The binder covers a largely helical patch on an AMP-binding protein from an unclassified Paraburkholderia. Helices supply charged residues, tyrosines and threonines, while nearby loops and a short strand add nonpolar side chains and exposed backbone. The binder is a nanobody, numbered sequentially rather than by an antibody scheme. All structures and changes in binding here are computed, not measured.

Target: MSNLPWLSQYPAGVAADIDLEDYPSMAVMLEQAVARFGDRIAFHQFGVNLTYRELNEYSARLAAYFQKDLQLTPGDRIALMLPNSLQQPIAMFAALRAGLTVANVNPLYTSPELANLIKDSGARAIVVMEVSAATLQQALAHVAIEHVIVARVAEMQSFPKSILVDYVARKKKKLVPDWTIAGAITFRTAMTTRPAAEFTRPSW

Starting binder: QVQLVESGGALVQPGGSLRLSCAASGFTIRGQPARWYRQAPGKEREWVAGMSGDGSYASYEDSVKGRFTISRDDARNTVYLQMNSLKPEDTAVYYCNVGFRREYWGQGTQVTVSS

Predicted complex (target, then binder):
């Protein structure tokens, strides 16, 4: 089995031996798993639960964003630099549903390594966890990418917990180096602006 | 009590303009994504426009892009939809939707575009 870290978080009874080169079968299997498990908790982070129903809903919304706001088409490349986070399974499922080719980025990449990946892969978009956004900012001094989505540490929390979690992560734990990326959109914005009904299942 | 109340719907001639308001009470819209939907008679509710919680990003359904503008006033706890160059096809009940994970709906306001 190729490196599929998101598979380790599936509940018992979901096949763990999916070949990544078989995107249409994987997308269908993930959709079936989501439909089967409904309101059960799929993922948990920082006191936030993400049910299978929510995973299905938000990945469809994010897929619609990829298709309609970013104008990505099947076969286009998207880079995901998302270590363990609630956003990772949402982004992966959204990319698969939109027919995109995913380039998983090692979260330990340096700025030059990330710049080379962006340059060589032809990725049109990158989704990066906020803890790595400063590394991306430095890479963008040397390469360009059409679209940047930043997954923020606290954005999966509801107000007002989101403010507290953000404060603790930035100020007390210092987990997020300062960053500024022009034109970047937050992951929460990308997955909440358009409804799931705007998603169009691609044909291959 | 949590509530969203839309207002500003009216009968207007083609080419005209309207501004819809969606006033929230019982919770703050600050930081919450906001959206407008519409439902024409005999049709399913369809999305029209959406705006991020900080107001920095807005997106529109293709048929209204360039004619409609979503906006927000967090101090007044209100979301707006400015509708310009109205067409008969825009005739519908317009609904406001606000929130992330917990989403609230208004009861709607009728817009009729007729000559």
């Amino acid at each position: 089995m190729s490196n599929l870290p998101w598979l380790s978080q599936y509940p018992a009874g979901v096949a763990a031996d999916i070949d990544l080169e078989d995107y249409p079968s994987m997308a269908v299997m993930l959709e079936q798993a989501v439909a089967r498990f409904g309101d059960r908790i799929a993922f948990h982070q920082f006191g936030v639960n993400l049910t299978y129903r929510e995973l299905n809903e938000y990945s469809a919304r994010l897929a619609a964003y990829f298709q309609k706001d970013l104008q990505l088409t099947p076969g286009d490349r998207i880079a995901l630099m998302l270590p363990n986070s609630l956003q990772q399974p949402i982004a992966m499922f959204a990319a698969l549903r939109a027919g995109l080719t995913v380039a998983n980025v090692n979260p330990l990449y340096t700025s030059p390594e990330l710049a080379n990946l962006i340059k060589d892969s032809g990725a049109r978009a990158i989704v990066v966890m906020e803890v790595s956004a400063a590394t991306l900012q430095q890479a963008l001094a040397h390469v360009a990418i059409e679209h940047v989505i930043v997954a923020r540490v606290a954005e999966m929390q509801s107000f007002p917990k989101s403010i507290l979690v953000d404060y603790v992560a930035r100020k007390k734990k210092k987990l997020v180096p300062d960053w500024t990326i022009a034109g970047a959109i937050t992951f929460r914005t990308a997955m909440t602006t358009r409804p799931a009904a705007e998603f169009t299942r691609p044909s291959w | 009590q949590v509530q969203l109340v839309e207002s500003g719907g009216a009968l207007v001639q083609p080419g005209g303009s309207l501004r819809l308001s969606c006033a929230a009470s019982g919770f703050t819209i600050r930081g919450q994504p906001a959206r407008w939907y519409r439902q024409a008679p005999g049709k399913e509710r369809e999305w029209v426009a959406g705006m991020s919680g900080d107001g920095s990003y807005a997106s529109y359904e293709d048929s209204v892009k360039g004619r409609f503008t979503i906006s927000r006033d967090d101090a007044r706890n209100t979301v707006y939809l400015q509708m310009n160059s109205l067409k008969p096809e825009d005739t519908a009940v317009y609904y406001c939707n606000v929130g992330f994970r917990r989403e609230y709906w208004g009861q709607g306001t009728q817009v009729t575009v007729s000559s």

Each trial mutates the best design so far, the parent sequence. Mutated positions always belong to the binder.

Problem: Is R to D at position 35 predicted to impair binding?

Solution: Yes, severely. In CDR1, R35 hydrogen bonds to the backbone of target T192, despite lying near the like-charged target R61. Aspartate might seem a better neighbour for R61, but it is short and cannot donate that bond. The variant finds no reliable pose.

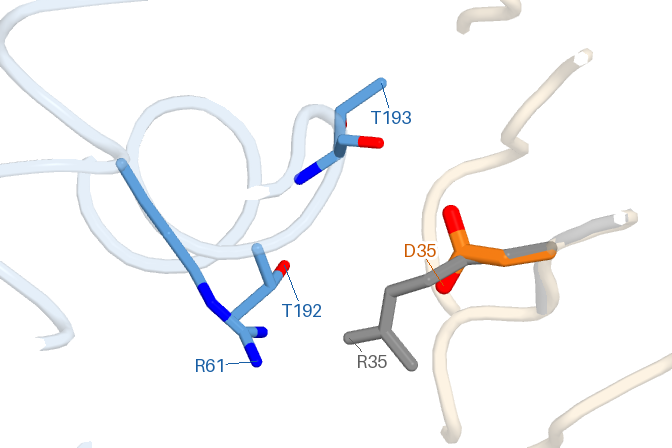
R to D at position 35, overlaid on the parent pose near target R61, T192 and T193, with the old side chain gray, the new orange and target residues blue. Dashes in these pictures mark polar contacts in a single prediction; the discussion ignores those that don't recur across predictions.

Problem: Is Y to G at position 57 likely to make the binder stickier?

Solution: No, likely less sticky. This CDR2 tyrosine rests against target Y65, D69, I185, T189 and T193 and hydrogen bonds to D69. Glycine has no side chain to fill that space, and binder R35 also loses its bond to T192.

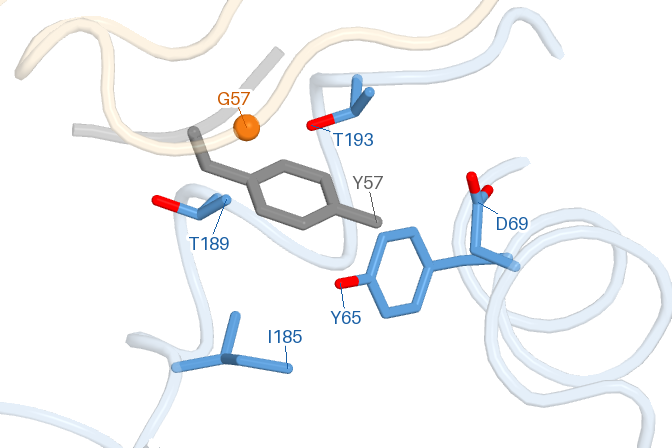
Y to G at position 57, with target Y65, D69, I185, T189 and T193.

Problem: How would you characterise the predicted outcome of Y to H at position 57?

Solution: Essentially unchanged binding. Histidine gives up target D69 and I185 but still lies against Y65, T189 and T193. Ring packing therefore seems to matter more than the hydrogen bond. The parent sequence keeps its tyrosine.

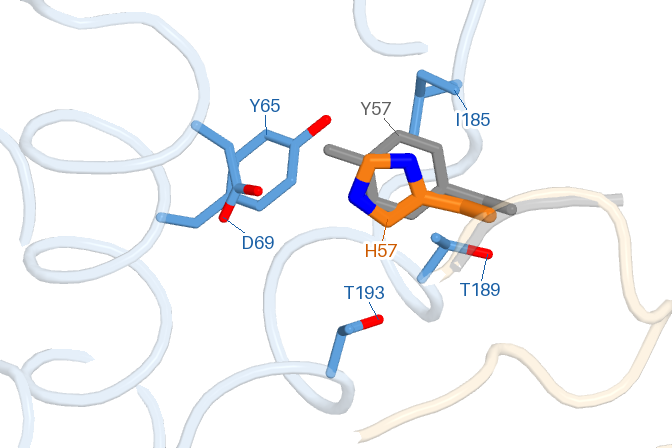
Y to H at position 57, with target Y65, D69, I185, T189 and T193.

Problem: Would S to Q at position 52 be expected to mature affinity?

Solution: No, predicted affinity erodes sharply. The small S52 in CDR2 sits against target T189. Glutamine probably needs more room than the helix allows, and no dependable pose emerges.

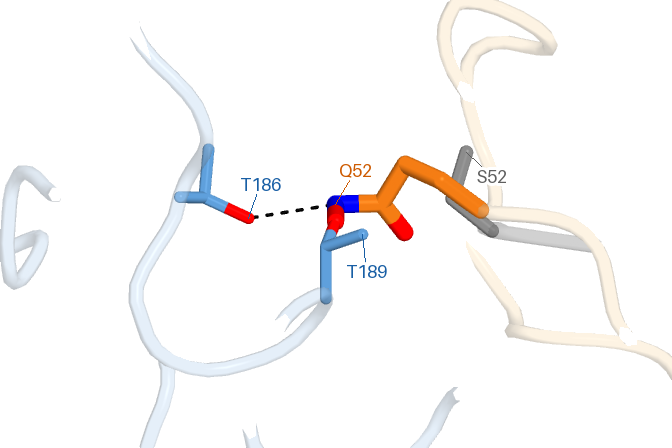
S to Q at position 52, beside target T186 and T189.

Problem: Does R to M at position 35 impair modelled binding?

Solution: No, it improves modelled binding. Methionine trades the bond to target T192 for packing along T193, R194 and P195, and removes the positive charge near R61. Binder S59 gains a bond to the T193 backbone. A long, neutral chain plausibly keeps arginine's reach without its repulsion. M35 enters the parent sequence.

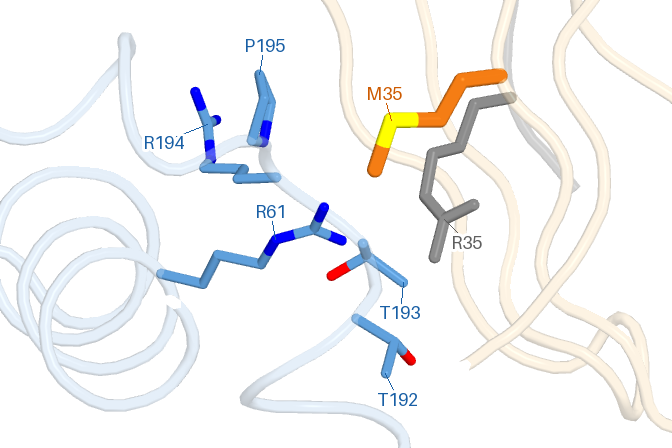
R to M at position 35, with target R61 and T192 through P195.

Problem: Is G to E at position 31 likely to make the binder stickier?

Solution: Yes, likely stickier. Both versions of this CDR1 residue hydrogen bond through their backbone to target R188, so the contacts do not explain the gain. Glutamate may steady the loop or complement the positive charge nearby. E31 is carried forward.

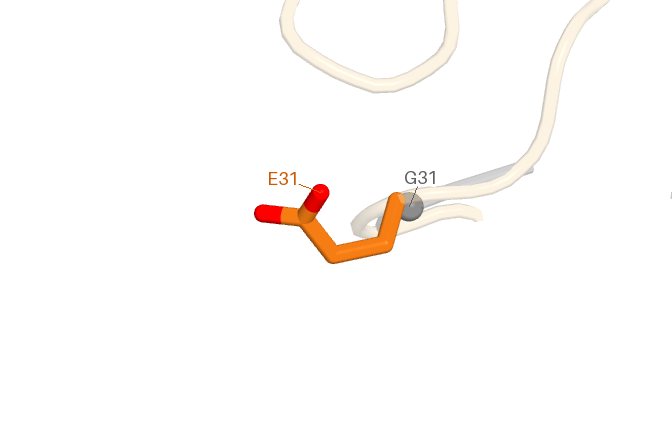
G to E at position 31, with no target residue close enough to draw.

Problem: What is the predicted binding outcome of R to S at position 30?

Solution: Little or no change. Neither side chain at this CDR1 position makes a lasting contact with the target in this comparison. R30 stays.

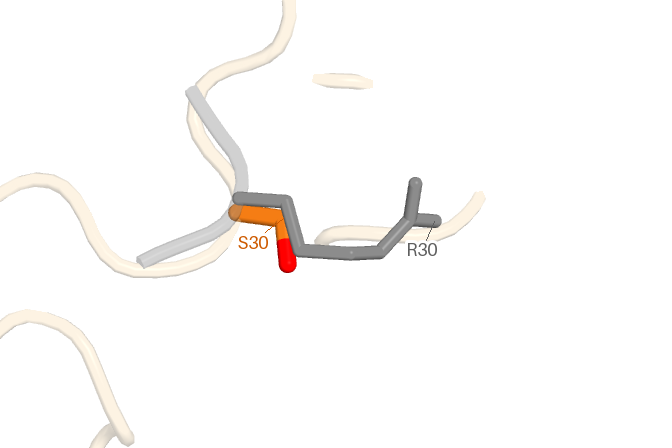
R to S at position 30, with no target residue near enough to show.

Problem: Would R to Q at position 101 be expected to mature affinity?

Solution: No, predicted affinity falls steeply. In CDR3, R101 forms a salt bridge with target E54 and hydrogen bonds to the N49 backbone, while its own backbone bonds to Y58. Glutamine, shorter and uncharged, holds none of these. The binder shifts, and its E31, M35 and S59 lose contacts too, suggesting that R101 anchors the pose.

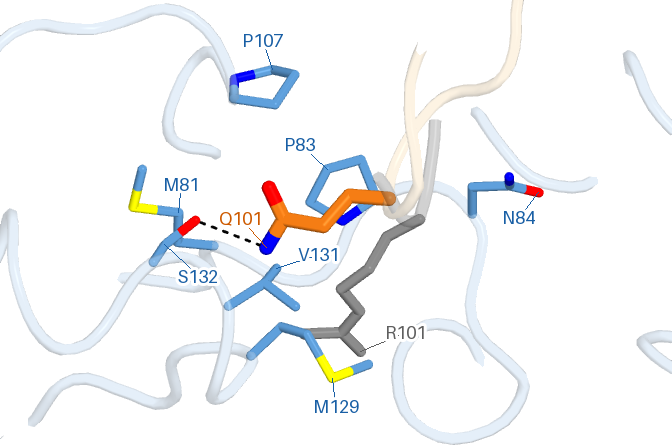
R to Q at position 101, with the parent overlaid on the variant's pose near target M81, P83, N84, P107 and M129.

Problem: Are M to S at position 35, Y to S at position 57 and R to M at position 101 together predicted to impair binding?

Solution: Yes, heavily, and no convincing pose remains. The mutations remove the methionine along target T193 to P195, the ring against Y65 and the charge paired with E54. Each could contribute, and this trial cannot separate them.

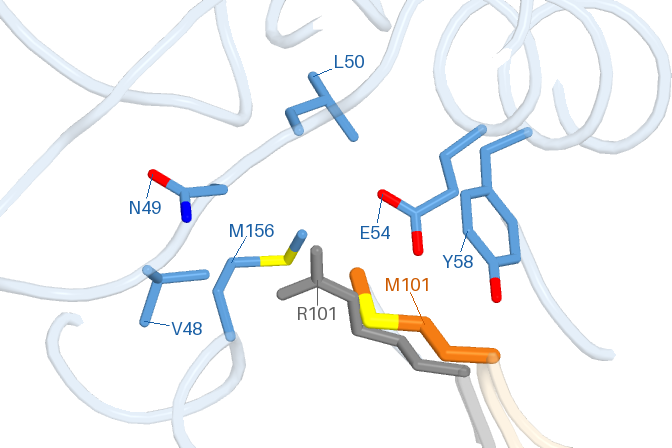
R to M at position 101, with target V48, N49, L50, E54, Y58 and M156.

Problem: Is P to V at position 33 likely to make the binder stickier?

Solution: No, likely far less sticky. P33 in CDR1 presses against target T192. Valine is similar in size, yet yields no reliable pose. Proline's ring restrains the backbone and may hold the loop in a shape that fits.

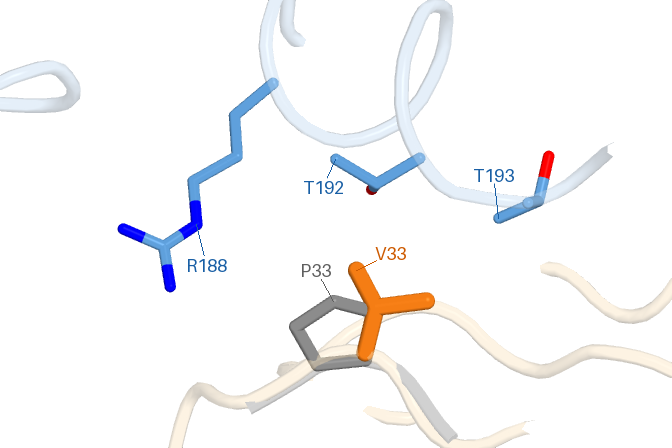
P to V at position 33, overlaid on the parent pose near target R188, T192 and T193.

Problem: How would you characterise the predicted outcome of R to F at position 101?

Solution: Greatly impaired binding. Phenylalanine leaves target E54 and N49 and settles against M156, Q157 and S158, while binder F100 loses touch with R188. The new packing apparently cannot replace the salt bridge and hydrogen bonds.

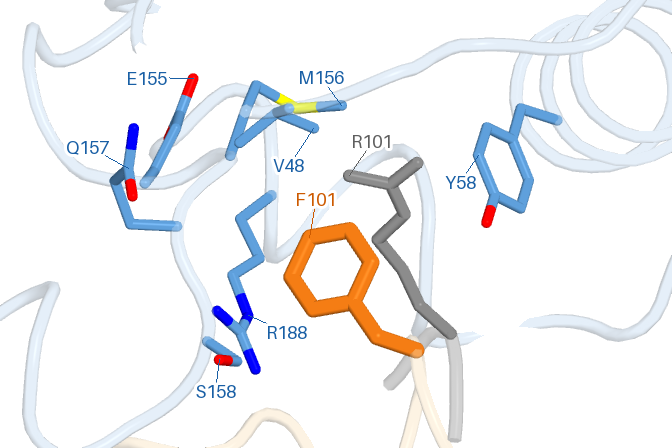
R to F at position 101, with target Y58, M156, Q157, S158 and R188.

Problem: Would R to Y at position 101 be expected to mature affinity?

Solution: No, predicted affinity drops a long way. Tyrosine hydrogen bonds to the backbone of target M156 and touches S158, while binder F100 exchanges contact with R188 for R61. Even a polar ring leaves target E54 without its partner, probably the main cost.

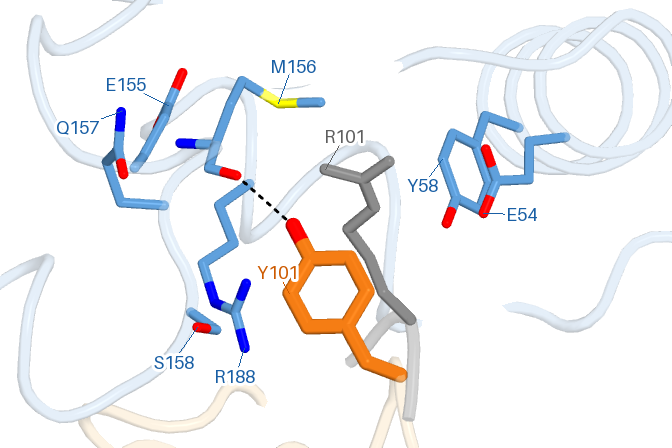
R to Y at position 101, with target E54, Y58, M156, S158 and R188.

Problem: Do E to M at position 31, G to N at position 50 and R to H at position 101 together impair modelled binding?

Solution: Yes, drastically, leaving no trustworthy pose. Position 31 loses its charge, CDR2 gains bulk where G50 only grazes target T193, and histidine is poorly suited to pairing with target E54. Losing R101 could be enough, but no mutation is isolated here.

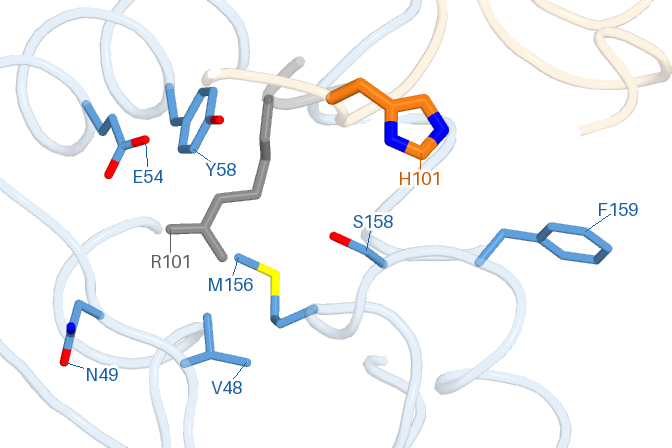
R to H at position 101, with target N49, E54, Y58, M156 and F159.

Problem: Is P to L at position 33 likely to make the binder stickier?

Solution: No, likely much less sticky. Leucine offers more nonpolar surface to target T192 but, like valine, gives no dependable pose. Proline's shape seems to count for more than hydrophobicity.

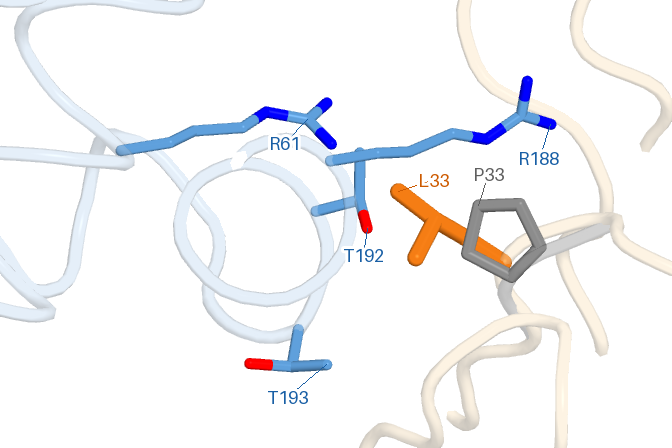
P to L at position 33, overlaid on the parent pose near target R61, R188, T192 and T193.

Problem: What is the predicted binding outcome of S to T at position 52?

Solution: Severely impaired binding, with no reliable pose. Threonine keeps serine's hydroxyl and adds only a methyl group. Taken with the glutamine result, this suggests very little spare room against target T189.

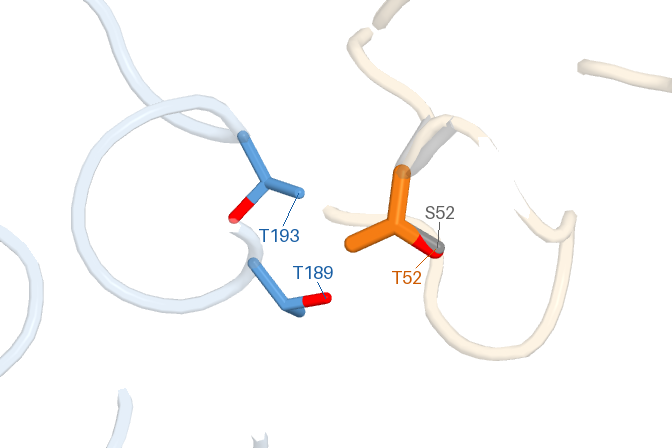
S to T at position 52, overlaid on the parent pose near target T189 and T193.

Problem: Would Q to E at position 32, M to R at position 35 and F to W at position 100 together be expected to mature affinity?

Solution: Yes, predicted affinity matures. In CDR3, W100 meets the same target residues as phenylalanine did (Y58, M156, R188, M191 and T192), and its larger ring may fill the site better. E32 in CDR1 only brushes target R188, as glutamine did, but brings an opposite charge.

R35 regains its bond to the T192 backbone and its uneasy proximity to R61. The target's T193 backbone now bonds to binder W47 instead of S59, which bonds to target D69 and R194. No single mutation can take the credit, and all three enter the parent sequence.

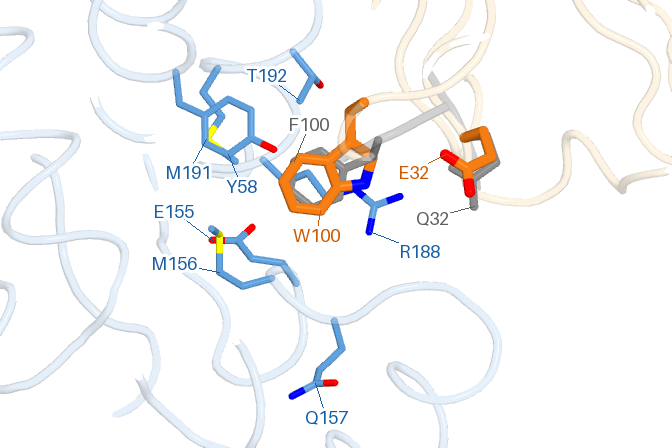
F to W at position 100 and Q to E at position 32, with target Y58, M156, R188, M191 and T192.

Problem: Is R to V at position 35 predicted to impair binding?

Solution: Yes, strongly. Valine loses the bond to target T192 and makes no stable contact of its own, and binder W47 loses its bond to T193. Removing the repulsion with R61 is apparently not enough, and the position seems to need the length of arginine or methionine.

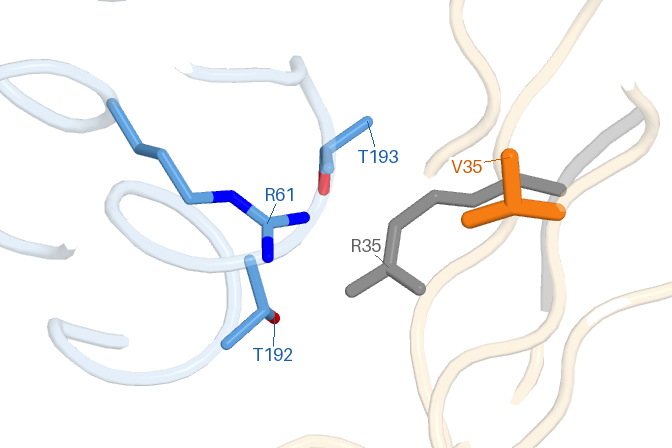
R to V at position 35, with target R61, T192 and T193.

The best design comes from trial 16, with a confidently modelled interface and far better predicted binding than the start. Its net mutations are G to E at position 31, Q to E at position 32 and F to W at position 100.

Final binder: QVQLVESGGALVQPGGSLRLSCAASGFTIREEPARWYRQAPGKEREWVAGMSGDGSYASYEDSVKGRFTISRDDARNTVYLQMNSLKPEDTAVYYCNVGWRREYWGQGTQVTVSS

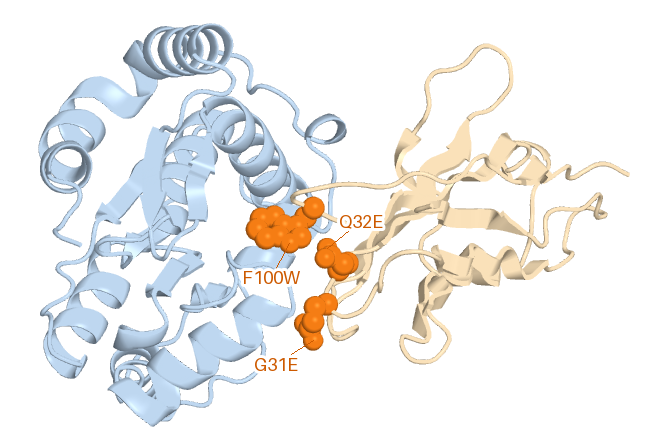
The final complex, with the target pale blue, the binder pale orange and side chains that differ from the start as orange spheres.

For this target, the predictions favor arginine at binder position 101, pairing with target E54, beside a large aromatic at 100 that lies among Y58, M156 and M191. They favor a ring at 57 against target Y65, proline at 33 against T192 and serine at 52 against T189. Position 35 does best with a long side chain, and glutamate is preferred to glycine at 31.

Untested but present in the final interface are binder T28 against target F159, framework W47 along T193 to P195, S59 bonded to D69 and R194, and E103 paired with R61. The predictions argue against replacing R101 or P33, enlarging S52, stripping the ring from 57 or putting a short side chain at 35.